# Tuning a minibinder against a DUF3055 protein

A phenylalanine sits in a loop near the start of the target chain, offering its aromatic ring between two nearby glutamates. It belongs to a DUF3055 domain-containing protein from Aneurinibacillus, approached here with a helical minibinder of 92 residues. Every structure and binding outcome below is a computer prediction, with nothing measured.

Target sequence: MEYLFDEMEEAMTRYVCLATEENRYDFSLVYSKLFQGKSFVTCLQSGKALLLCHDDLHNEEYWVSGLKVAEQDVEAMKAFFTTALPAFAPAVSQY

Starting binder: SQALREVKKVLKKLLDILKRFRANGQHLSPDEIKEFIKELQELVDILKKYGFDPVYTNNAESQLNALKKHPDSLKATQDAFAAVLLVLFTIQ

The predicted pose of the binder on its target:
């Protein structure tokens, strides 16, 4: 057995169960320094996971498809993620 | 499997670059950015070759392209590392 990656961290984790008119979305959100300013968002129904920050919300193809959000639920889910996801730090040149 | 062995090999190289980035205060030199682009391109090629989930493959390719376009951008580098970490924790 070989470890490709093995780190331990204390991180805030949020668990939320959301109900819409026709669907249920159960998420875990891990707020970790490892994830480059993004939250690790896992949908417990599908097992799908993404790394998301507030800036990623305008890229609907990514998170709607990746988390299997139904079309009728996209607006409500965007409102939830707007408050739940971290903002990304201002861009700075690295060289 | 062959697919997992190839992905593991490239992921080890990418994770070494991530370790250097974190140890150097979230900084890579221009030569290290070129190395990162090369290895990330290889990861994308392997993911396509073996038909991995397009959600993760397309995200990695999008972030690779953004990094190529703006190699001096810290955000592009961080988003590309996020794509690598997403592959690491979700593949198979």
């Amino acid at each position: 057995m070989e470890y490709l990656f093995d780190e331990m961290e204390e991180a805030m984790t949020r668990y939320v169960c959301l109900a819409t008119e026709e669907n249920r979305y159960d998420f875990s959100l891990v707020y970790s320094k490892l994830f480059q300013g993004k939250s690790f968002v896992t949908c417990l129904q599908s097992g799908k996971a993404l790394l998301l920050c507030h800036d990623d919300l305008h890229n609907e193809e990514y998170w709607v498809s990746g988390l299997k959000v139904a079309e009728q639920d996209v607006e409500a889910m965007k409102a939830f993620f707007t408050t739940a996801l971290p903002a990304f730090a201002p861009a700075v040149s690295q060289y | 499997s062959q697919a997992l062995r190839e992905v593991k090999k490239v992921l080890k190289k990418l994770l070494d670059i991530l370790k250097r980035f974190r140890a150097n205060g979230q900084h890579l030199s221009p030569d290290e950015i070129k190395e990162f682009i090369k290895e990330l391109q290889e990861l994308v090629d392997i993911l396509k070759k073996y038909g991995f989930d397009p959600v993760y493959t397309n995200n990695a390719e999008s972030q690779l392209n953004a990094l190529k376009k703006h190699p001096d951008s810290l955000k592009a580098t961080q988003d590309a590392f996020a794509a690598v970490l997403l592959v690491l924790f979700t593949i198979q």

Each step mutates the baseline, the best design so far, and is compared with it. Target residues are labelled as such, and all others are the binder's.

## Step 1: L18→F + K75→R

L18→F + K75→R is predicted to improve binding. In helix 1, L18 only grazes target Q36, whereas the larger phenylalanine rests against target F5, L34 and Q36. In helix 4, arginine keeps the lysine's contact with target F88, reaches target A91 and forms a salt bridge with target D55. Either the fuller packing or the charge pair could be responsible, and both mutations enter the baseline.

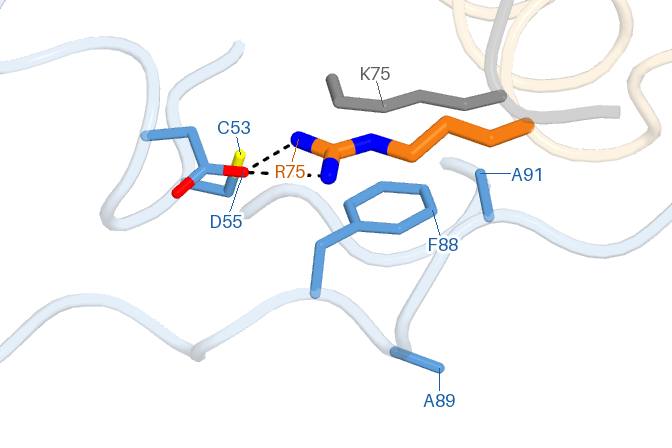
K75→R near target D55, F88 and A91, with the old side chain gray, the new one orange and target residues blue. Each close-up shows one of several predicted models, with close polar atoms joined by dashes; the text follows the consensus of the predictions, so the two can differ.

## Step 2: H27→S + Y56→A

Bearing H27→S + Y56→A, the binder is expected to bind with about the same strength. Loop position 27 only brushes the target's tail with either residue. In helix 3, alanine gives up the tyrosine's hydrogen bond to the backbone of target A49, suggesting that this bond is dispensable, although new contacts from L28 and T90 may compensate. The baseline stands.

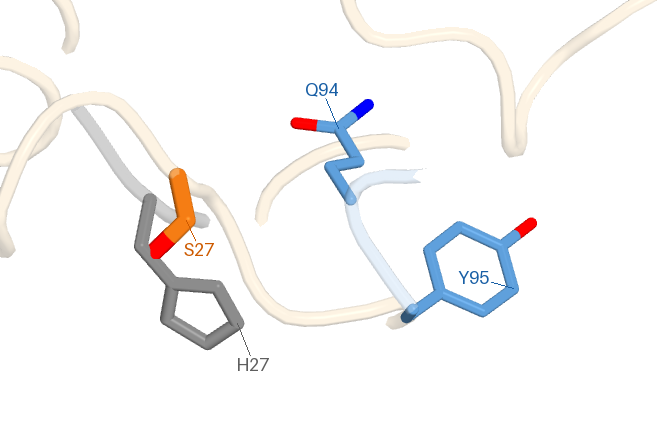
H27→S beside target Q94 and Y95.

## Step 3: D72→N

With D72→N, predicted affinity holds. This loop residue bonds through its backbone to target S93 and Q94, and asparagine adds contact with target Y95, while L74 loses a backbone bond to target V92. Main-chain bonds need no particular side chain, which may explain the indifference. D72 stays.

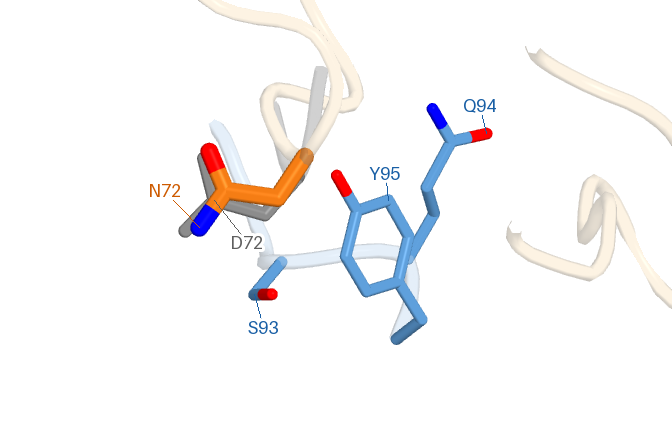
D72→N with target S93, Q94 and Y95.

## Step 4: Q78→M

Q78→M is expected to leave affinity essentially intact. Methionine lies against target Q36 and F88 from helix 4, just as glutamine does. Both are flexible and similar in size, so shape seems to matter more here than polarity. The mutation is not kept.

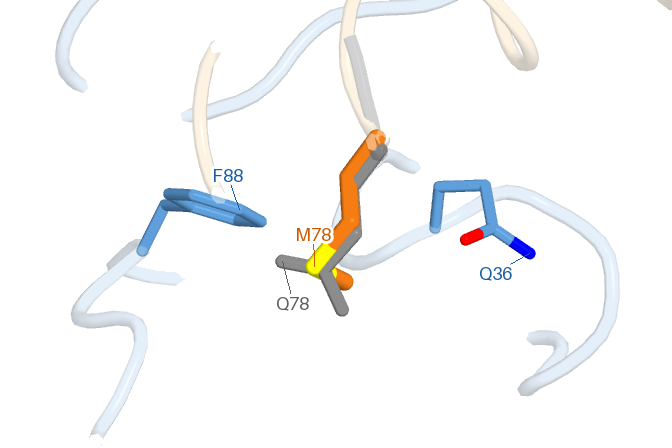
Q78→M next to target Q36 and F88.

## Step 5: L74→K + L86→E

L74→K + L86→E strengthens predicted binding. Both lie in helix 4. Lysine retains the backbone bond to target V92 and shifts its packing from that residue to target Q94. Glutamate preserves the leucine's contacts with target L50 and L51 while adding hydrogen bonds to target Y62 and the backbone of target L51. N59 now bonds to that tyrosine too.

A carboxylate can suit a greasy patch when hydrogen-bond donors lie within reach. That is a plausible source of the gain, though neither mutation is tested alone. Both join the baseline.

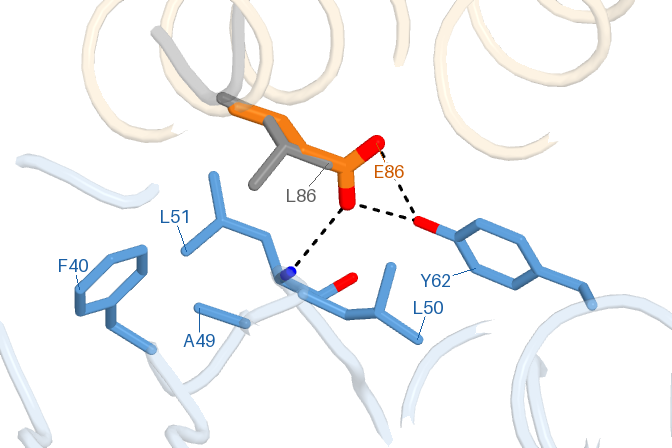
L86→E among target F40, A49, L50, L51 and Y62.

## Step 6: H27→F

Carrying H27→F, the binder shows little change in modelled strength. In this baseline, histidine hydrogen-bonds to the backbone of target Q94, whereas phenylalanine cannot and finds no lasting partner. The bond appears to be worth little, and H27 remains.

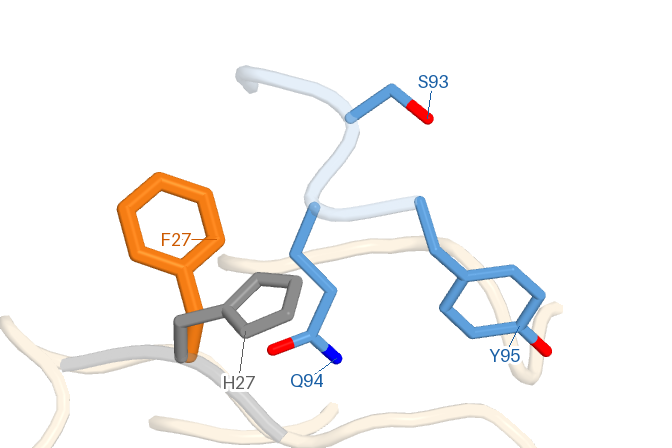
H27→F alongside target S93, Q94 and Y95.

## Step 7: R22→I + Y56→F

As a result of R22→I + Y56→F, predicted affinity decreases. Isoleucine removes the salt bridge from helix 1 to target E7, and Q26 loses its hydrogen bond to target Q36. Phenylalanine still touches target L50 but lacks the hydroxyl that bonded to target A49. Since that bond seemed dispensable in step 2, R22→I is the likelier cause. Neither is adopted.

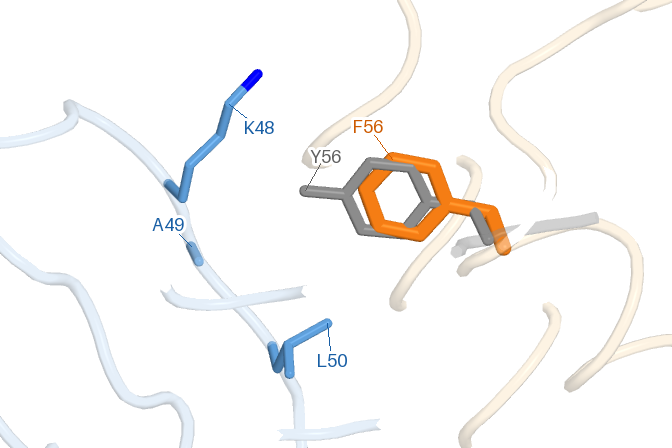
Y56→F by target K48, A49 and L50.

## Step 8: Q26→N + T90→S

Q26→N + T90→S is expected to lower affinity sharply. Each side chain loses a carbon. In the loop, asparagine falls short of the hydrogen bond to target Q36, and in helix 4, serine lets go of target A49. The salt bridge from K8 to target E2 also disappears. Reach may matter at either position, and the baseline keeps both originals.

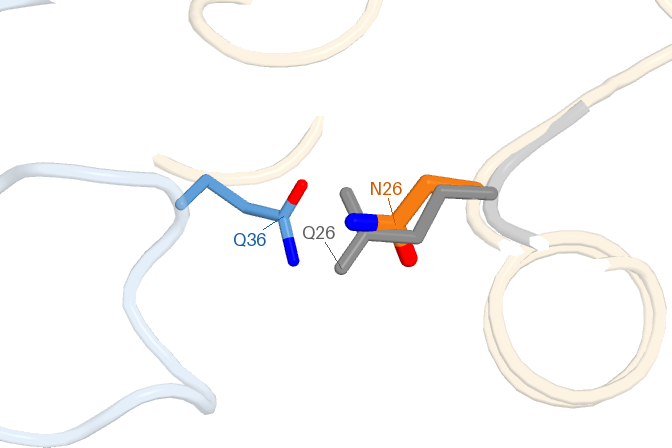
Q26→N facing target Q36.

## Step 9: Q78→Y

Q78→Y greatly weakens predicted binding. Tyrosine keeps the contacts with target Q36 and F88 and even adds target P90, so contacts alone do not explain the drop. Given that methionine is tolerated, a bulky, rigid ring may fit poorly where a flexible chain can adjust. Q78 stays.

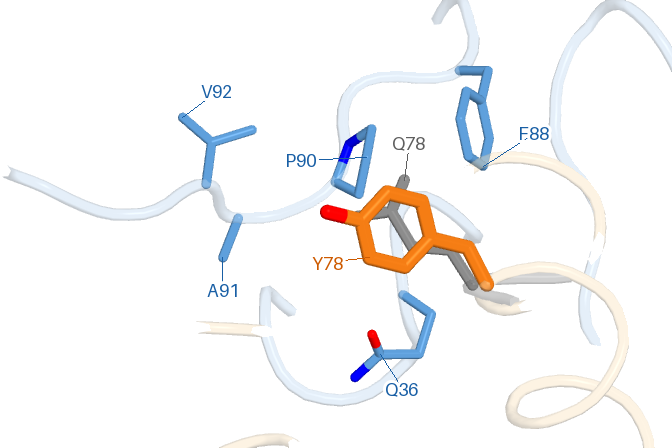
Q78→Y amid target Q36, F88, P90, A91 and V92.

## Step 10: D72→H

With D72→H in place, the binder is predicted to bind about as strongly as before. Histidine still leans on target Y95 but loses the backbone bond to target Q94. This again suggests that the target's tail contributes little, and the baseline is unchanged.

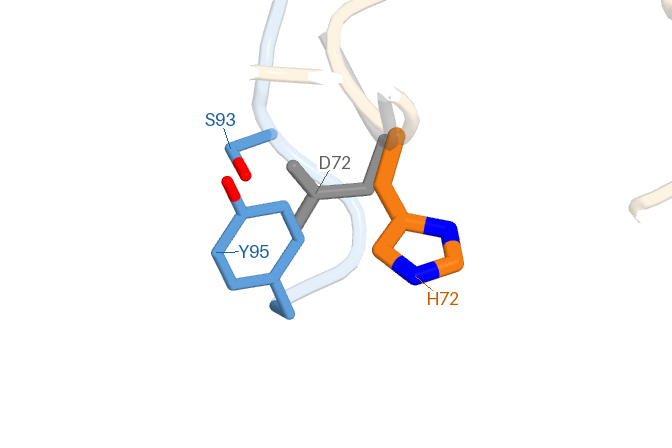
D72→H near target S93 and Y95.

## Step 11: P30→V + L88→E

Following P30→V + L88→E, computed affinity falls. Valine in helix 2 gains a contact with target Y95 that proline lacked. In helix 4, however, leucine's snug contact with target L4 and F5 dwindles to a light touch with glutamate. Unlike E86, this carboxylate finds no hydrogen bond to the target, so it probably accounts for the loss. Both mutations are dropped.

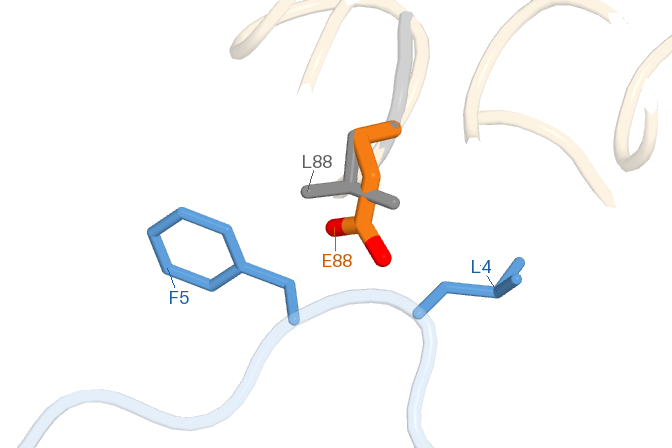
L88→E opposite target L4 and F5.

## Step 12: Y56→H

Y56→H is expected to raise affinity. Tyrosine bonds to the backbone of target A49 and rests on target L50, while the smaller histidine merely skims both. The gain belongs to this mutation alone, yet the contacts do not account for it. H56 enters the baseline.

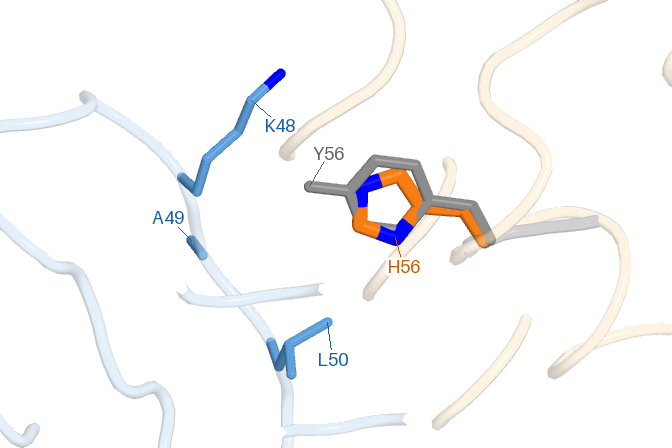
Y56→H with target K48, A49 and L50.

## Step 13: K8→H + E86→Y

K8→H + E86→Y weakens modelled binding severely. Histidine in helix 1 still touches target L4 but forfeits the salt bridge to target E2. Tyrosine stays against target L50 and L51, trading glutamate's hydrogen bonds for one to the backbone of target A49. N59 also loses its bond to target Y62. Either disruption could be costly, and the pair is discarded.

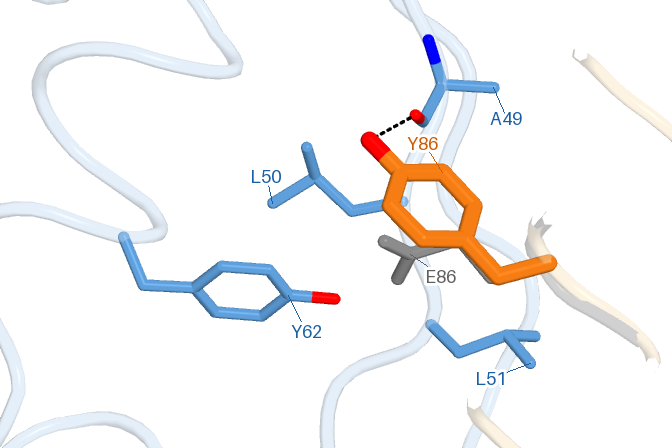
E86→Y beside target A49, L50, L51 and Y62.

## Step 14: H27→N

Bearing H27→N, the binder has roughly unchanged predicted strength. Neither residue engages the target consistently in this baseline, in keeping with the tolerance this loop position has already shown. H27 is retained.

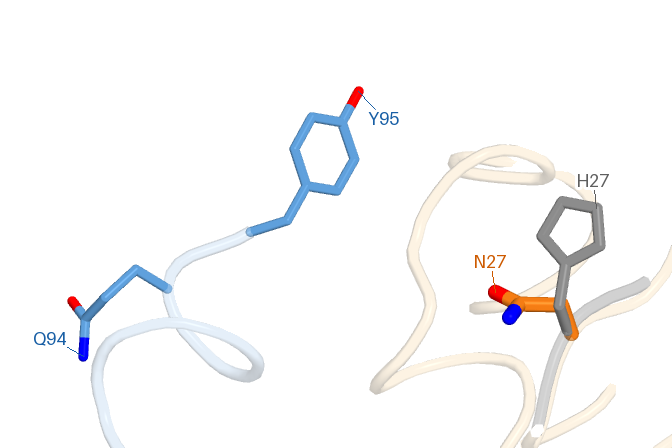
H27→N near target Q94 and Y95.

## Step 15: F18→W + R75→I

As a result of F18→W + R75→I, predicted affinity drops steeply. Tryptophan keeps target F5 but loses target L34 and Q36, perhaps because it is too large to settle between them. Isoleucine abandons both the salt bridge to target D55 and the contact with target F88. The bond from Q26 to target Q36 goes too. The blame cannot be divided, and F18 and R75 remain.

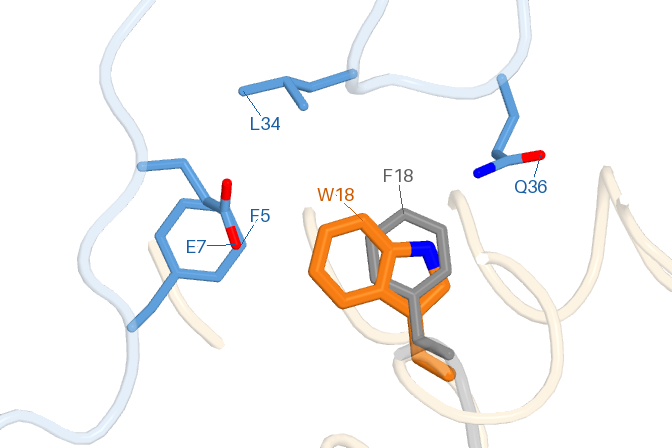
F18→W among target F5, E7, L34 and Q36.

## Step 16: D72→N

D72→N, now tried on the newer baseline, is expected to leave affinity much as it is. This time neither side chain has a persistent partner on the target, so removing the charge has little to act on. D72 stays.

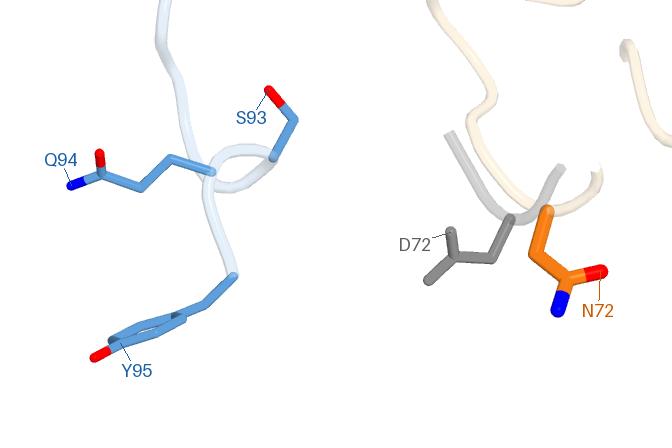
D72→N shown with target S93, Q94 and Y95.

## Step 17: K74→Q + A82→L

K74→Q + A82→L is predicted to weaken binding greatly. Glutamine settles against target A91 and V92, where lysine hardly made contact. In helix 4, alanine touches only target K38, while leucine also presses on target F35, L51 and F88. Meanwhile F18 and Q26 lose target Q36, and N59 loses its bond to target Y62. Leucine may be wedging the surfaces apart, though it is not tested alone. Neither mutation is kept.

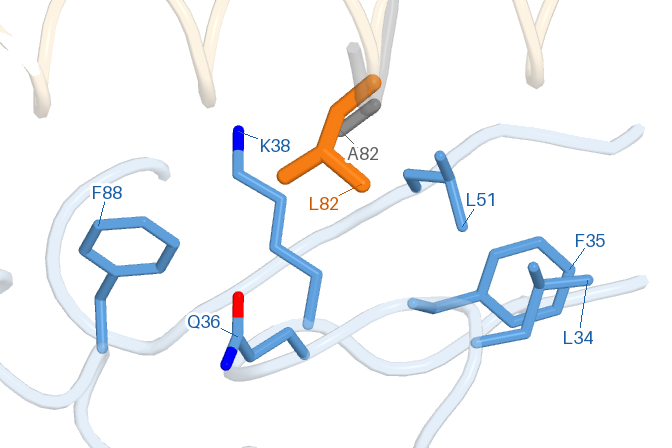
A82→L surrounded by target L34, F35, Q36, K38, L51 and F88.

## Step 18: L15→F + N59→L

Carrying L15→F + N59→L, the binder is expected to bind far less strongly. Phenylalanine in helix 1 meets target F5 as leucine did, but its neighbor F18 loses target Q36. In helix 3, leucine touches target Y62 without being able to hydrogen-bond to it. Crowding, the missing bond or both may be at work. The baseline stands.

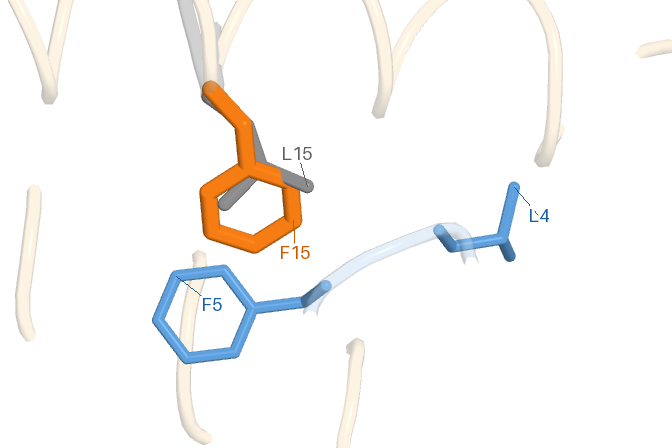
L15→F next to target L4 and F5.

## Step 19: K12→L + E86→R

With K12→L + E86→R, modelled affinity decreases sharply. Leucine in helix 1 keeps target L4 but cannot form a salt bridge with target E2. Arginine lies against target L50, L51 and Y62 but, being a hydrogen-bond donor, does not reproduce glutamate's bonds. N59 loses its bond to target Y62 as well. As in step 13, two polar anchors go together, so their costs cannot be separated. Both mutations are rejected.

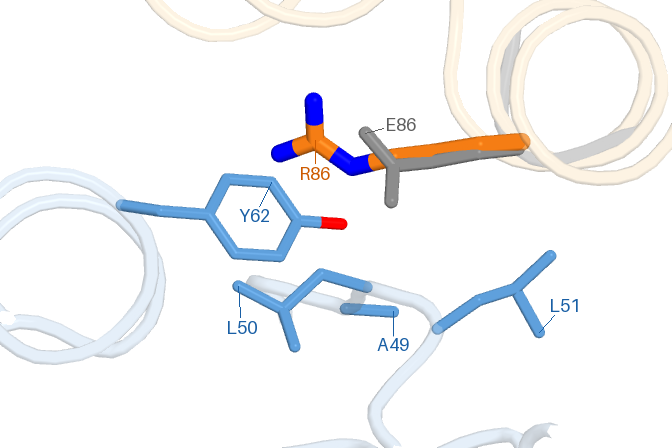
E86→R by target A49, L50, L51 and Y62.

## The resulting design

The best design is the baseline from step 12, carrying L18→F + Y56→H + L74→K + K75→R + L86→E. It is predicted to bind far better than the starting binder, and its interface is modelled with confidence.

Final binder: SQALREVKKVLKKLLDIFKRFRANGQHLSPDEIKEFIKELQELVDILKKYGFDPVHTNNAESQLNALKKHPDSKRATQDAFAAVLEVLFTIQ

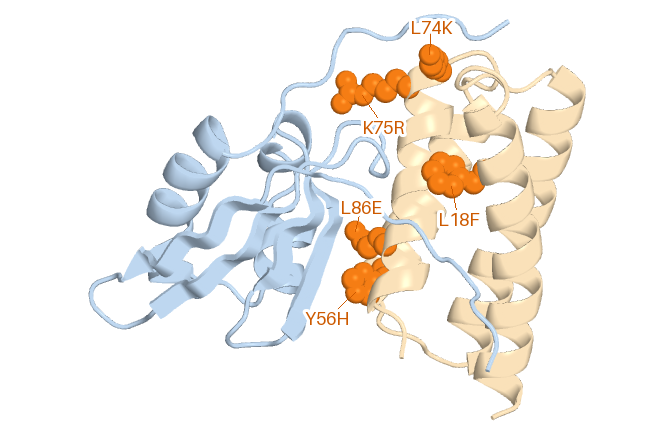
The whole final complex, with the target pale blue, the binder pale orange and side chains that differ from the start as orange spheres.

## What this target wants

The predictions favor a hydrophobic center built from helices 1 and 4. L15, F18, L88 and F89 gather around target F5, while L85 and F89 extend the packing across target L34, F35 and F40.

Around that center, they favor positive residues at 8 and 12 for target E2, at 22 for target E7 and at 75 for target D55, with D79 answering target K38. Hydrogen bonds complete the fit: glutamine at 26 reaches target Q36, asparagine at 59 meets target Y62, and glutamate at 86 bonds to both that tyrosine and the backbone of target L51. Position 78 suits a flexible, medium-sized chain, and threonine at 90 covers target A49. Histidine is preferred at 56 for unclear reasons, while 27 and 72 accept every substitution tried.

The clearest thing to avoid is tyrosine at 78. On the less direct evidence of paired mutations, the predictions also disfavor extra bulk at 15 or 82, tryptophan at 18, a negative charge at 88, and replacements that break the salt bridges or the hydrogen bonds to target Q36 and Y62.